Scientist: The target, a hydrogenase maturation factor from Caballeronia, has this sequence: MKRTYAYRGFSIVVETDAAIESSRKTTVGSTDGYFAIVQIATLEGEPITSPVRLTAFGERPFATEADTLMAGHSAGQRIIEDVLNADRDGQSDARK

The starting nanobody is: EVQLQASGGGLVQAGGSLRLSCAASRSIFRNGARGWYRQAPGKQRELVASITSGGSTNYPDSVKGRFAISRDNAENTVYLQMNSLKPEDTAVYYCNTRLPDGVSFWGQGTQVTVSS

Predicted structure:
């Protein structure tokens, strides 16, 4: 699944990637879960970052696609804040 | 620009060595705990090395004494020195940065293949 969110002049592209245990027959959905793949792009959709993969607590997959998308959206906002803090929002930095 | 990249993998014979690198281009990716993990086909991802912001390291017994994590003075890059490699070390190796809230960012993995 893939969702795009607008945030502070950027697009956050979040893709869910199912965590599948290879040859093991695990049917418990919570153990398979999902990873988020997050990429920041321009509002026109042109990527400005490499994709990064996210996991939940304990380096585990997220339990549901909804949790995965929410985490990816939140992480994307934090990446954008880091980008903007380096360029525009320097009043909280060391002025260097 | 925003990157967390693992590199340095390859094919090596048993008993050989490899050094993996993981560069973090942004402060969000370098101001947390850094770690190396691996995942072989059909197996769960497992920790192989971690290093805190204070420099404390941790290793599972399966690699202790063979693998060493380190980071440079600027903390932009962490390294994994892998010695005495075995075929069972064959996996895709990933680096991560764990944020204080428990969410981890992962870079692209690098394939390590150890032939007997």
């Amino acid at each position: 699944m893939k969702r795009t969110y607008a945030y502070r002049g950027f697009s956050i592209v979040v893709e869910t990637d199912a965590a599948i245990e290879s040859s093991r027959k695990t049917t418990v959905g919570s153990t398979d879960g999902y990873f988020a793949i997050v990429q920041i792009a321009t509002l026109e959709g042109e990527p400005i970052t490499s994709p990064v993969r996210l996991t939940a607590f304990g380096e585990r997959p997220f339990a549901t696609e909804a949790d995965t998308l929410m985490a990816g959206h939140s992480a994307g906002q934090r990446i954008i804040e880091d980008v903007l803090n380096a360029d525009r929002d320097g009043q909280s930095d060391a002025r260097k | 620009e925003v990157q967390l990249q693992a590199s340095g993998g390859g094919l090596v014979q048993a008993g050989g060595s490899l050094r993996l690198s993981c560069a973090a281009s942004r402060s969000i990716f370098r101001n947390g705990a850094r770690g190396w993990y691996r995942q072989a086909p059909g197996k769960q991802r497992e920790l192989v090395a971690s290093i805190t912001s204070g420099g404390s390291t941790n290793y599972p017994d399966s690699v202790k004494g063979r693998f060493a994590i380190s980071r440079d003075n600027a903390e932009n890059t962490v390294y994994l020195q892998m010695n005495s490699l075995k075929p069972e070390d064959t996996a895709v190796y990933y680096c991560n940065t764990r944020l204080p809230d428990g969410v981890s960012f992962w870079g692209q993995g690098t394939q390590v293949t150890v032939s007997s």

Where do they meet?

Colleague: Every structure and outcome here is computed, not measured, and numbering runs sequentially along each chain. The target offers a strand, V52 to T55, the following loop through F62, and a helix carrying A75, R78, I79, D82 and V83. The binder's CDR1, including R26 to F29, lies mainly against that helix. Its S104 in CDR3 and framework W106 form backbone hydrogen bonds with the strand, while its F105 nestles between strand and helix.

Scientist: Suppose the first step changes S to I at position 104. Would the binder become poorer?

Colleague: Yes, far poorer, by prediction. The binder's S104 pairs its backbone with target T55. With I104 no reliable complex emerges, so the contacts cannot say why.

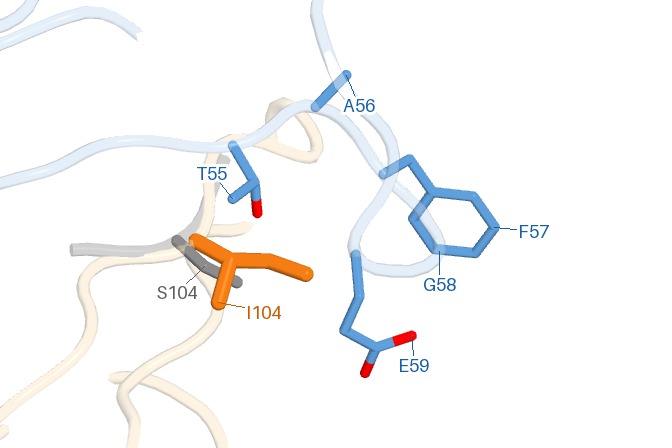
S to I at position 104 near target T55 and E59, with the old side chain gray, the new one orange and target residues blue. Each close-up shows one of several predicted models, with close polar atoms joined by dashes; only those that persist from model to model count as bonds in the text.

Scientist: If we changed S to D at position 104, would binding suffer?

Colleague: Yes, predicted binding suffers, and the placement is again uncertain. An acid might be unwelcome near target E59.

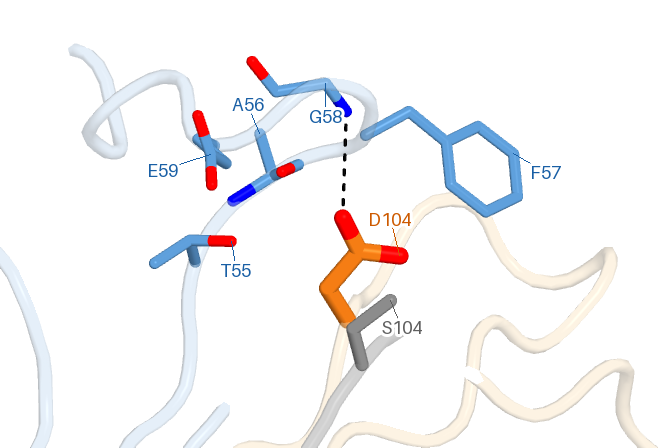
S to D at position 104, beside target T55 to E59.

Scientist: Would F to L at position 29, with S to R at position 104, make it worse or better?

Colleague: Much worse, as modelled. The binder's F29 originally touches target V52 and I79. The variant has no dependable pose, and the two effects cannot be separated.

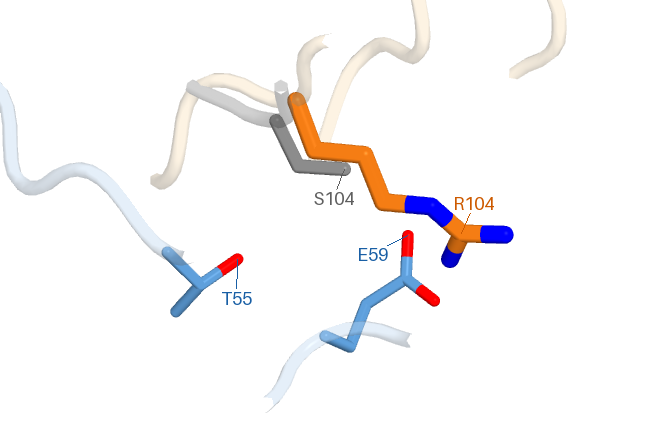
S to R at position 104 near target T55 and E59, laid onto the earlier design's pose.

Scientist: Is G to D at position 102, with S to K at position 104, a gain or a loss?

Colleague: A predicted loss. G102, in CDR3, only grazes target A56 and F57. Lysine might seem a partner for target E59, but this pair yields no trustworthy arrangement.

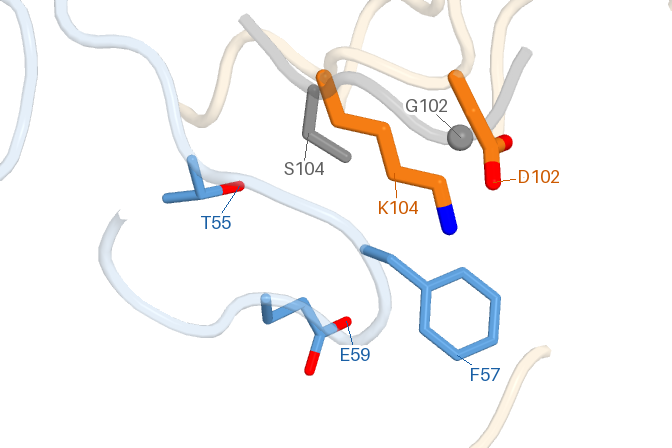
G to D at position 102 and S to K at position 104, near target T55, F57 and E59.

Scientist: With D to N at position 101, does the binder become less sticky?

Colleague: Yes, it is expected to. D101, in CDR3, brushes target F57 and R78. Its charge may help near that arginine, though the variant's pose is too uncertain to tell.

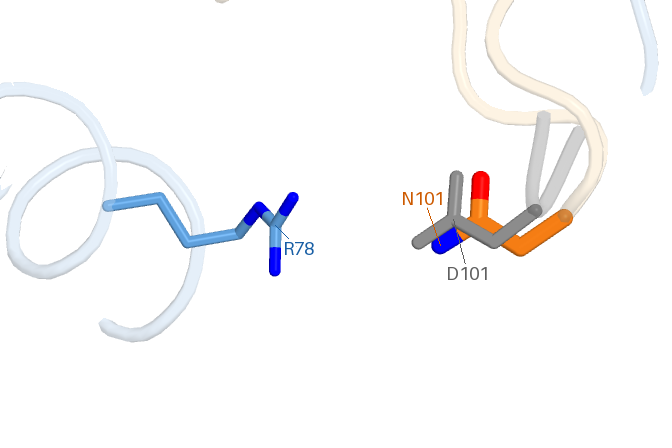
D to N at position 101, near target R78.

Scientist: Does R to N at position 98, with G to L at position 102, give a poorer binder than the running best?

Colleague: Yes, a poorer one in the predictions. R98, in CDR3, has no persistent target contact here, and G102 only slight ones. The variant is not placed reliably, leaving the cause open.

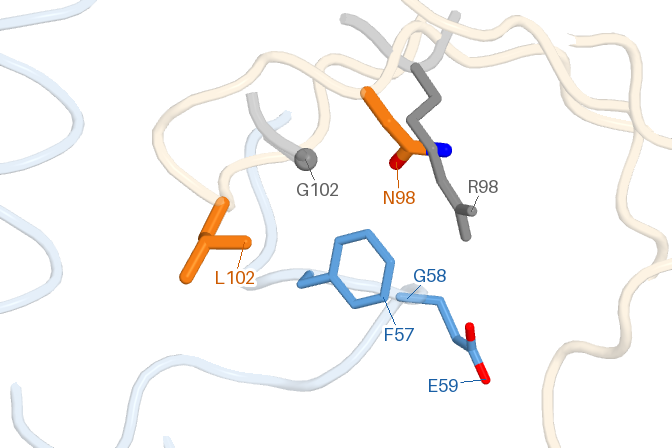
R to N at position 98 and G to L at position 102, near target F57, G58 and E59.

Scientist: Suppose we had S to Y at position 27 and S to L at position 104. Would binding weaken?

Colleague: Yes, sharply, by prediction. Both serines make hydrogen bonds, S27 to target D82 and S104 to target T55. With two bulkier residues no convincing complex forms, and either could be responsible.

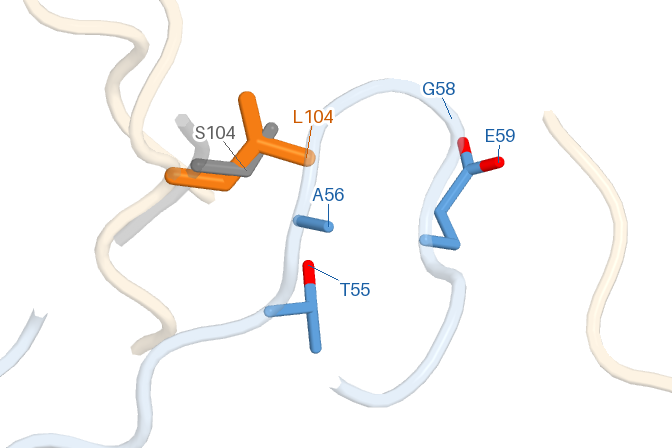
S to L at position 104, near target T55 and E59.

Scientist: If we changed only S to A at position 27, would binding suffer?

Colleague: No, predicted binding improves greatly. Alanine gives up the hydrogen bond and hardly meets target D82, but the binder's E1 and Q3 gain backbone hydrogen bonds with target S50. Perhaps the binder seats differently without the hydroxyl. A27 is carried forward in the running best.

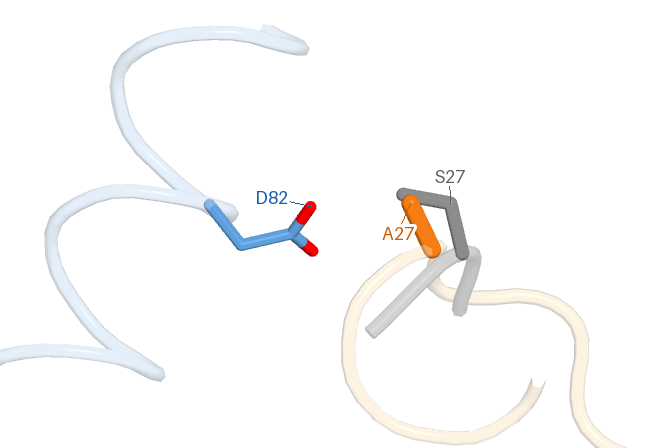
S to A at position 27, beside target D82.

Scientist: Would S to E at position 104 now make it worse or better?

Colleague: Worse, as computed. In the running best, S104 bonds to target E59 as well as T55. Glutamate keeps the T55 pairing and adds contacts along target F57 to E59, but the binder's R98 loses its salt bridge to E59, and its W106 leaves target L54. The extra acid may disturb that charge pair.

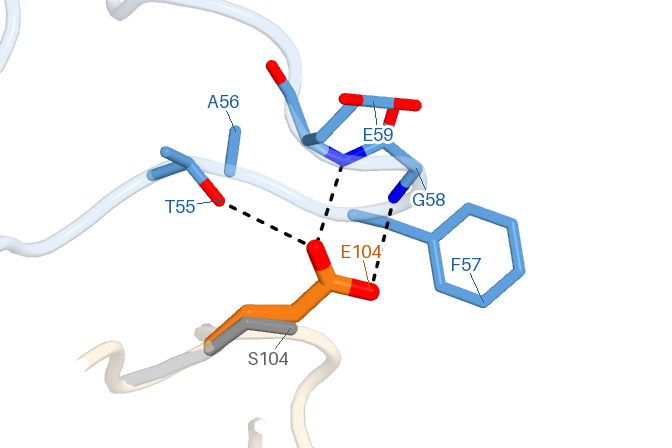
S to E at position 104, beside target T55 to E59.

Scientist: Is R to M at position 98, with F to W at position 105, a gain or a loss?

Colleague: A modelled loss. M98 rests against target F57 instead of forming the E59 salt bridge. W105 keeps phenylalanine's contacts with target L54 and A75 and adds V52 and I79, while the binder's F29 leaves V52. Neither change can be blamed alone.

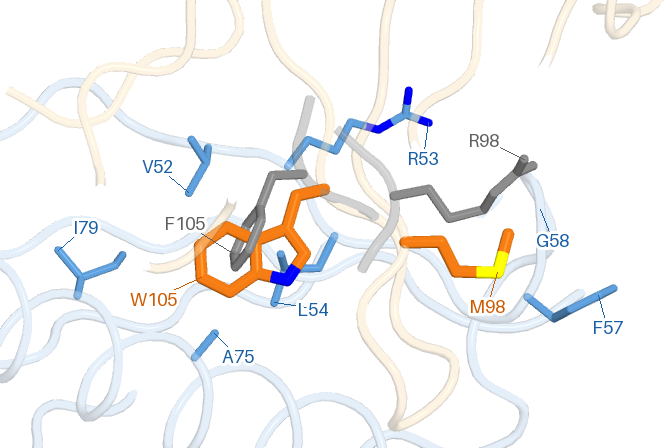
R to M at position 98 and F to W at position 105, near target V52, L54, F57, A75 and I79.

Scientist: With just F to W at position 105, is it less sticky?

Colleague: Yes, much less, the predictions say. The larger ring reaches the same hydrophobic residues, but the binder's R26 loses a salt bridge to target D82, its I28 leaves R78, and its Q3 leaves S50. Those losses may outweigh the extra packing in this setting.

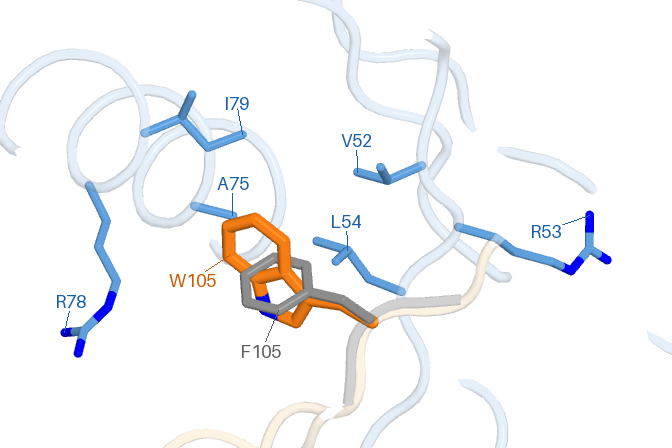
F to W at position 105, among target V52, L54, A75 and I79.

Scientist: Does I to V at position 28 give a poorer binder than the running best?

Colleague: Yes, a far poorer one, as modelled. I28 lies against target R78, I79 and D82, which valine, one carbon shorter, scarcely reaches. The bonds to target S50 also disappear. Isoleucine's reach seems to help seat CDR1.

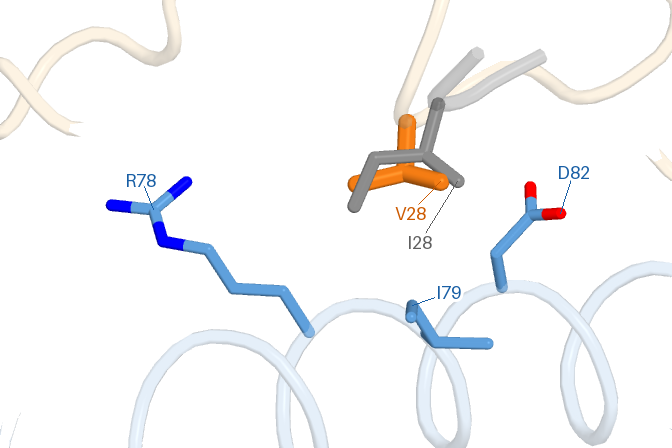
I to V at position 28, facing target R78, I79 and D82.

Scientist: Suppose we changed F to I at position 29. Would the binder become poorer?

Colleague: Yes, the predicted drop is large. F29 covers target V52 and I79, whereas I29 gives no reliable pose. Hydrophobicity alone may not replace the ring's size and shape.

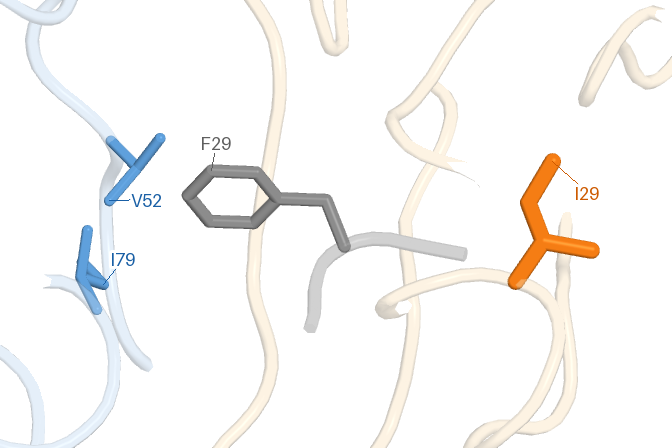
F to I at position 29 near target V52 and I79, laid onto the earlier design's pose.

Scientist: If we revisited S to I at position 104, now with A27, would binding suffer?

Colleague: Yes, severely, by prediction, with the pose still unresolved. Isoleucine lacks a hydroxyl to bond with target E59, and its branching might crowd the pairing with T55.

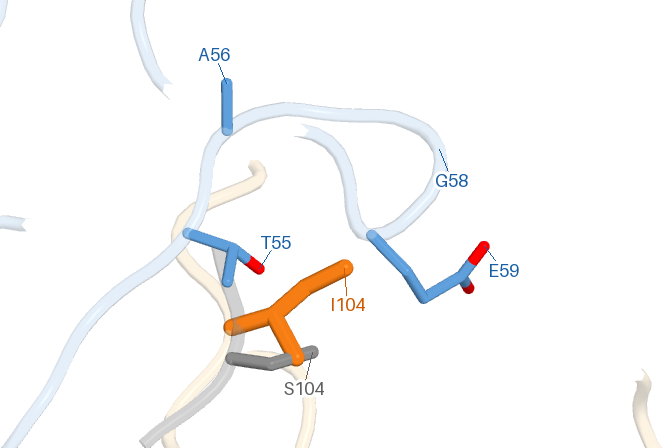
S to I at position 104, near target T55, A56, G58 and E59.

Scientist: Would F to N at position 105 make it worse or better?

Colleague: Far worse, as computed. No dependable complex appears. A small polar amide is presumably a poor substitute for a ring against target L54 and A75.

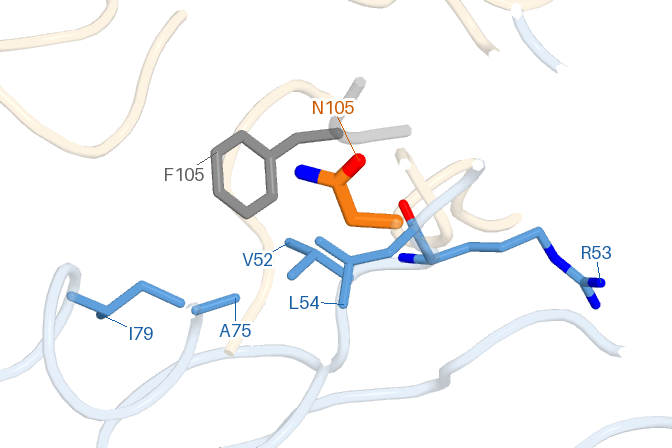
F to N at position 105 near target L54 and A75, laid onto the earlier design's pose.

Scientist: Is L to M at position 99, with F to W at position 105, a gain or a loss?

Colleague: A predicted gain, and both join the running best. W105 spans target V52, L54, A75 and I79, the binder's G102 pairs its backbone with target F57, and its R26 keeps the D82 salt bridge. L99, in CDR3, only brushes target R78, and M99 has no lasting contact. Since W105 alone loses, M99 matters in this combination, perhaps by letting the loop accommodate the ring, but its contacts don't explain how.

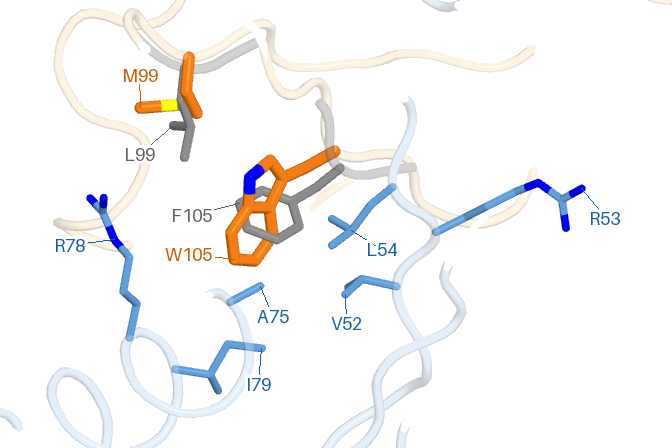
L to M at position 99 and F to W at position 105, near target V52, L54, A75, R78 and I79.

Scientist: With S to Q at position 104, is it less sticky?

Colleague: Yes, a large drop is expected. Glutamine keeps the backbone bond to target T55 and engages E59 more extensively than serine, yet the binder's R26 loses hold of target D82. The longer side chain may shift the whole binder.

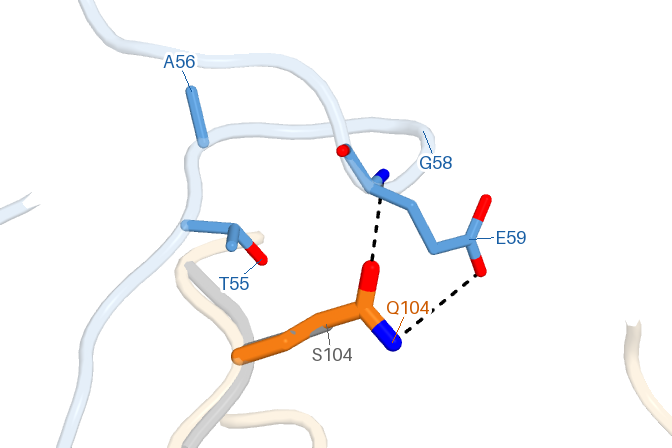
S to Q at position 104, near target T55 and E59.

Scientist: Does I to T at position 28, with V to Y at position 103, give a poorer binder than the running best?

Colleague: Yes, far poorer, by prediction. T28 still touches target I79 but trades packing against D82 for hydrogen bonds. In CDR3, Y103 adds target A56 and A71 to valine's L54 and F62. The binder's R26 again loses its salt bridge, and neither change is isolated.

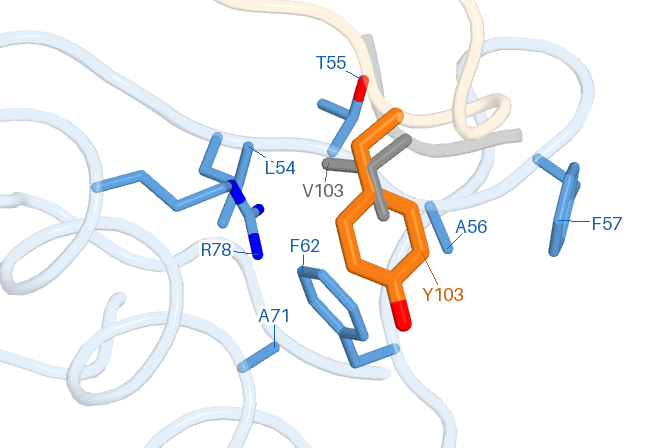
V to Y at position 103, near target L54, A56, F62 and A71.

Scientist: Which design is best overall?

Colleague: The one with A27, M99 and W105, predicted to bind far better than the start, with a confidently modelled interface: EVQLQASGGGLVQAGGSLRLSCAASRAIFRNGARGWYRQAPGKQRELVASITSGGSTNYPDSVKGRFAISRDNAENTVYLQMNSLKPEDTAVYYCNTRMPDGVSWWGQGTQVTVSS

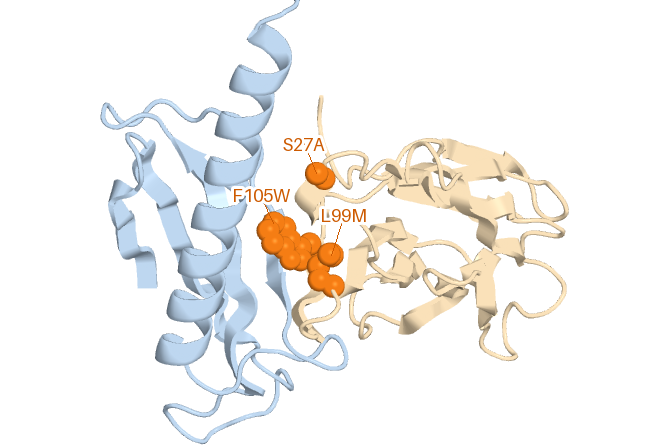
The whole final complex, target pale blue and binder pale orange, with side chains that differ from the start as orange spheres.

Scientist: So what does this target want from a binder?

Colleague: The predictions favor backbone pairing from binder G102, S104 and W106 to target F57, T55 and R53. They favor an aromatic at binder position 105 against the target's V52, L54, A75 and I79, with tryptophan helping only alongside M99, and V103 sits beside it on target L54 and F62. Binder I28 rests on the helix, F29 is preferred to isoleucine, and alanine beats serine at 27. Binder R26 and R98 supply salt bridges to target D82 and E59.

They disfavor anything larger than serine at binder position 104, a shorter side chain at 28, a small polar one at 105, and neutralizing D101. Added local contacts tend not to pay when a salt bridge is lost elsewhere.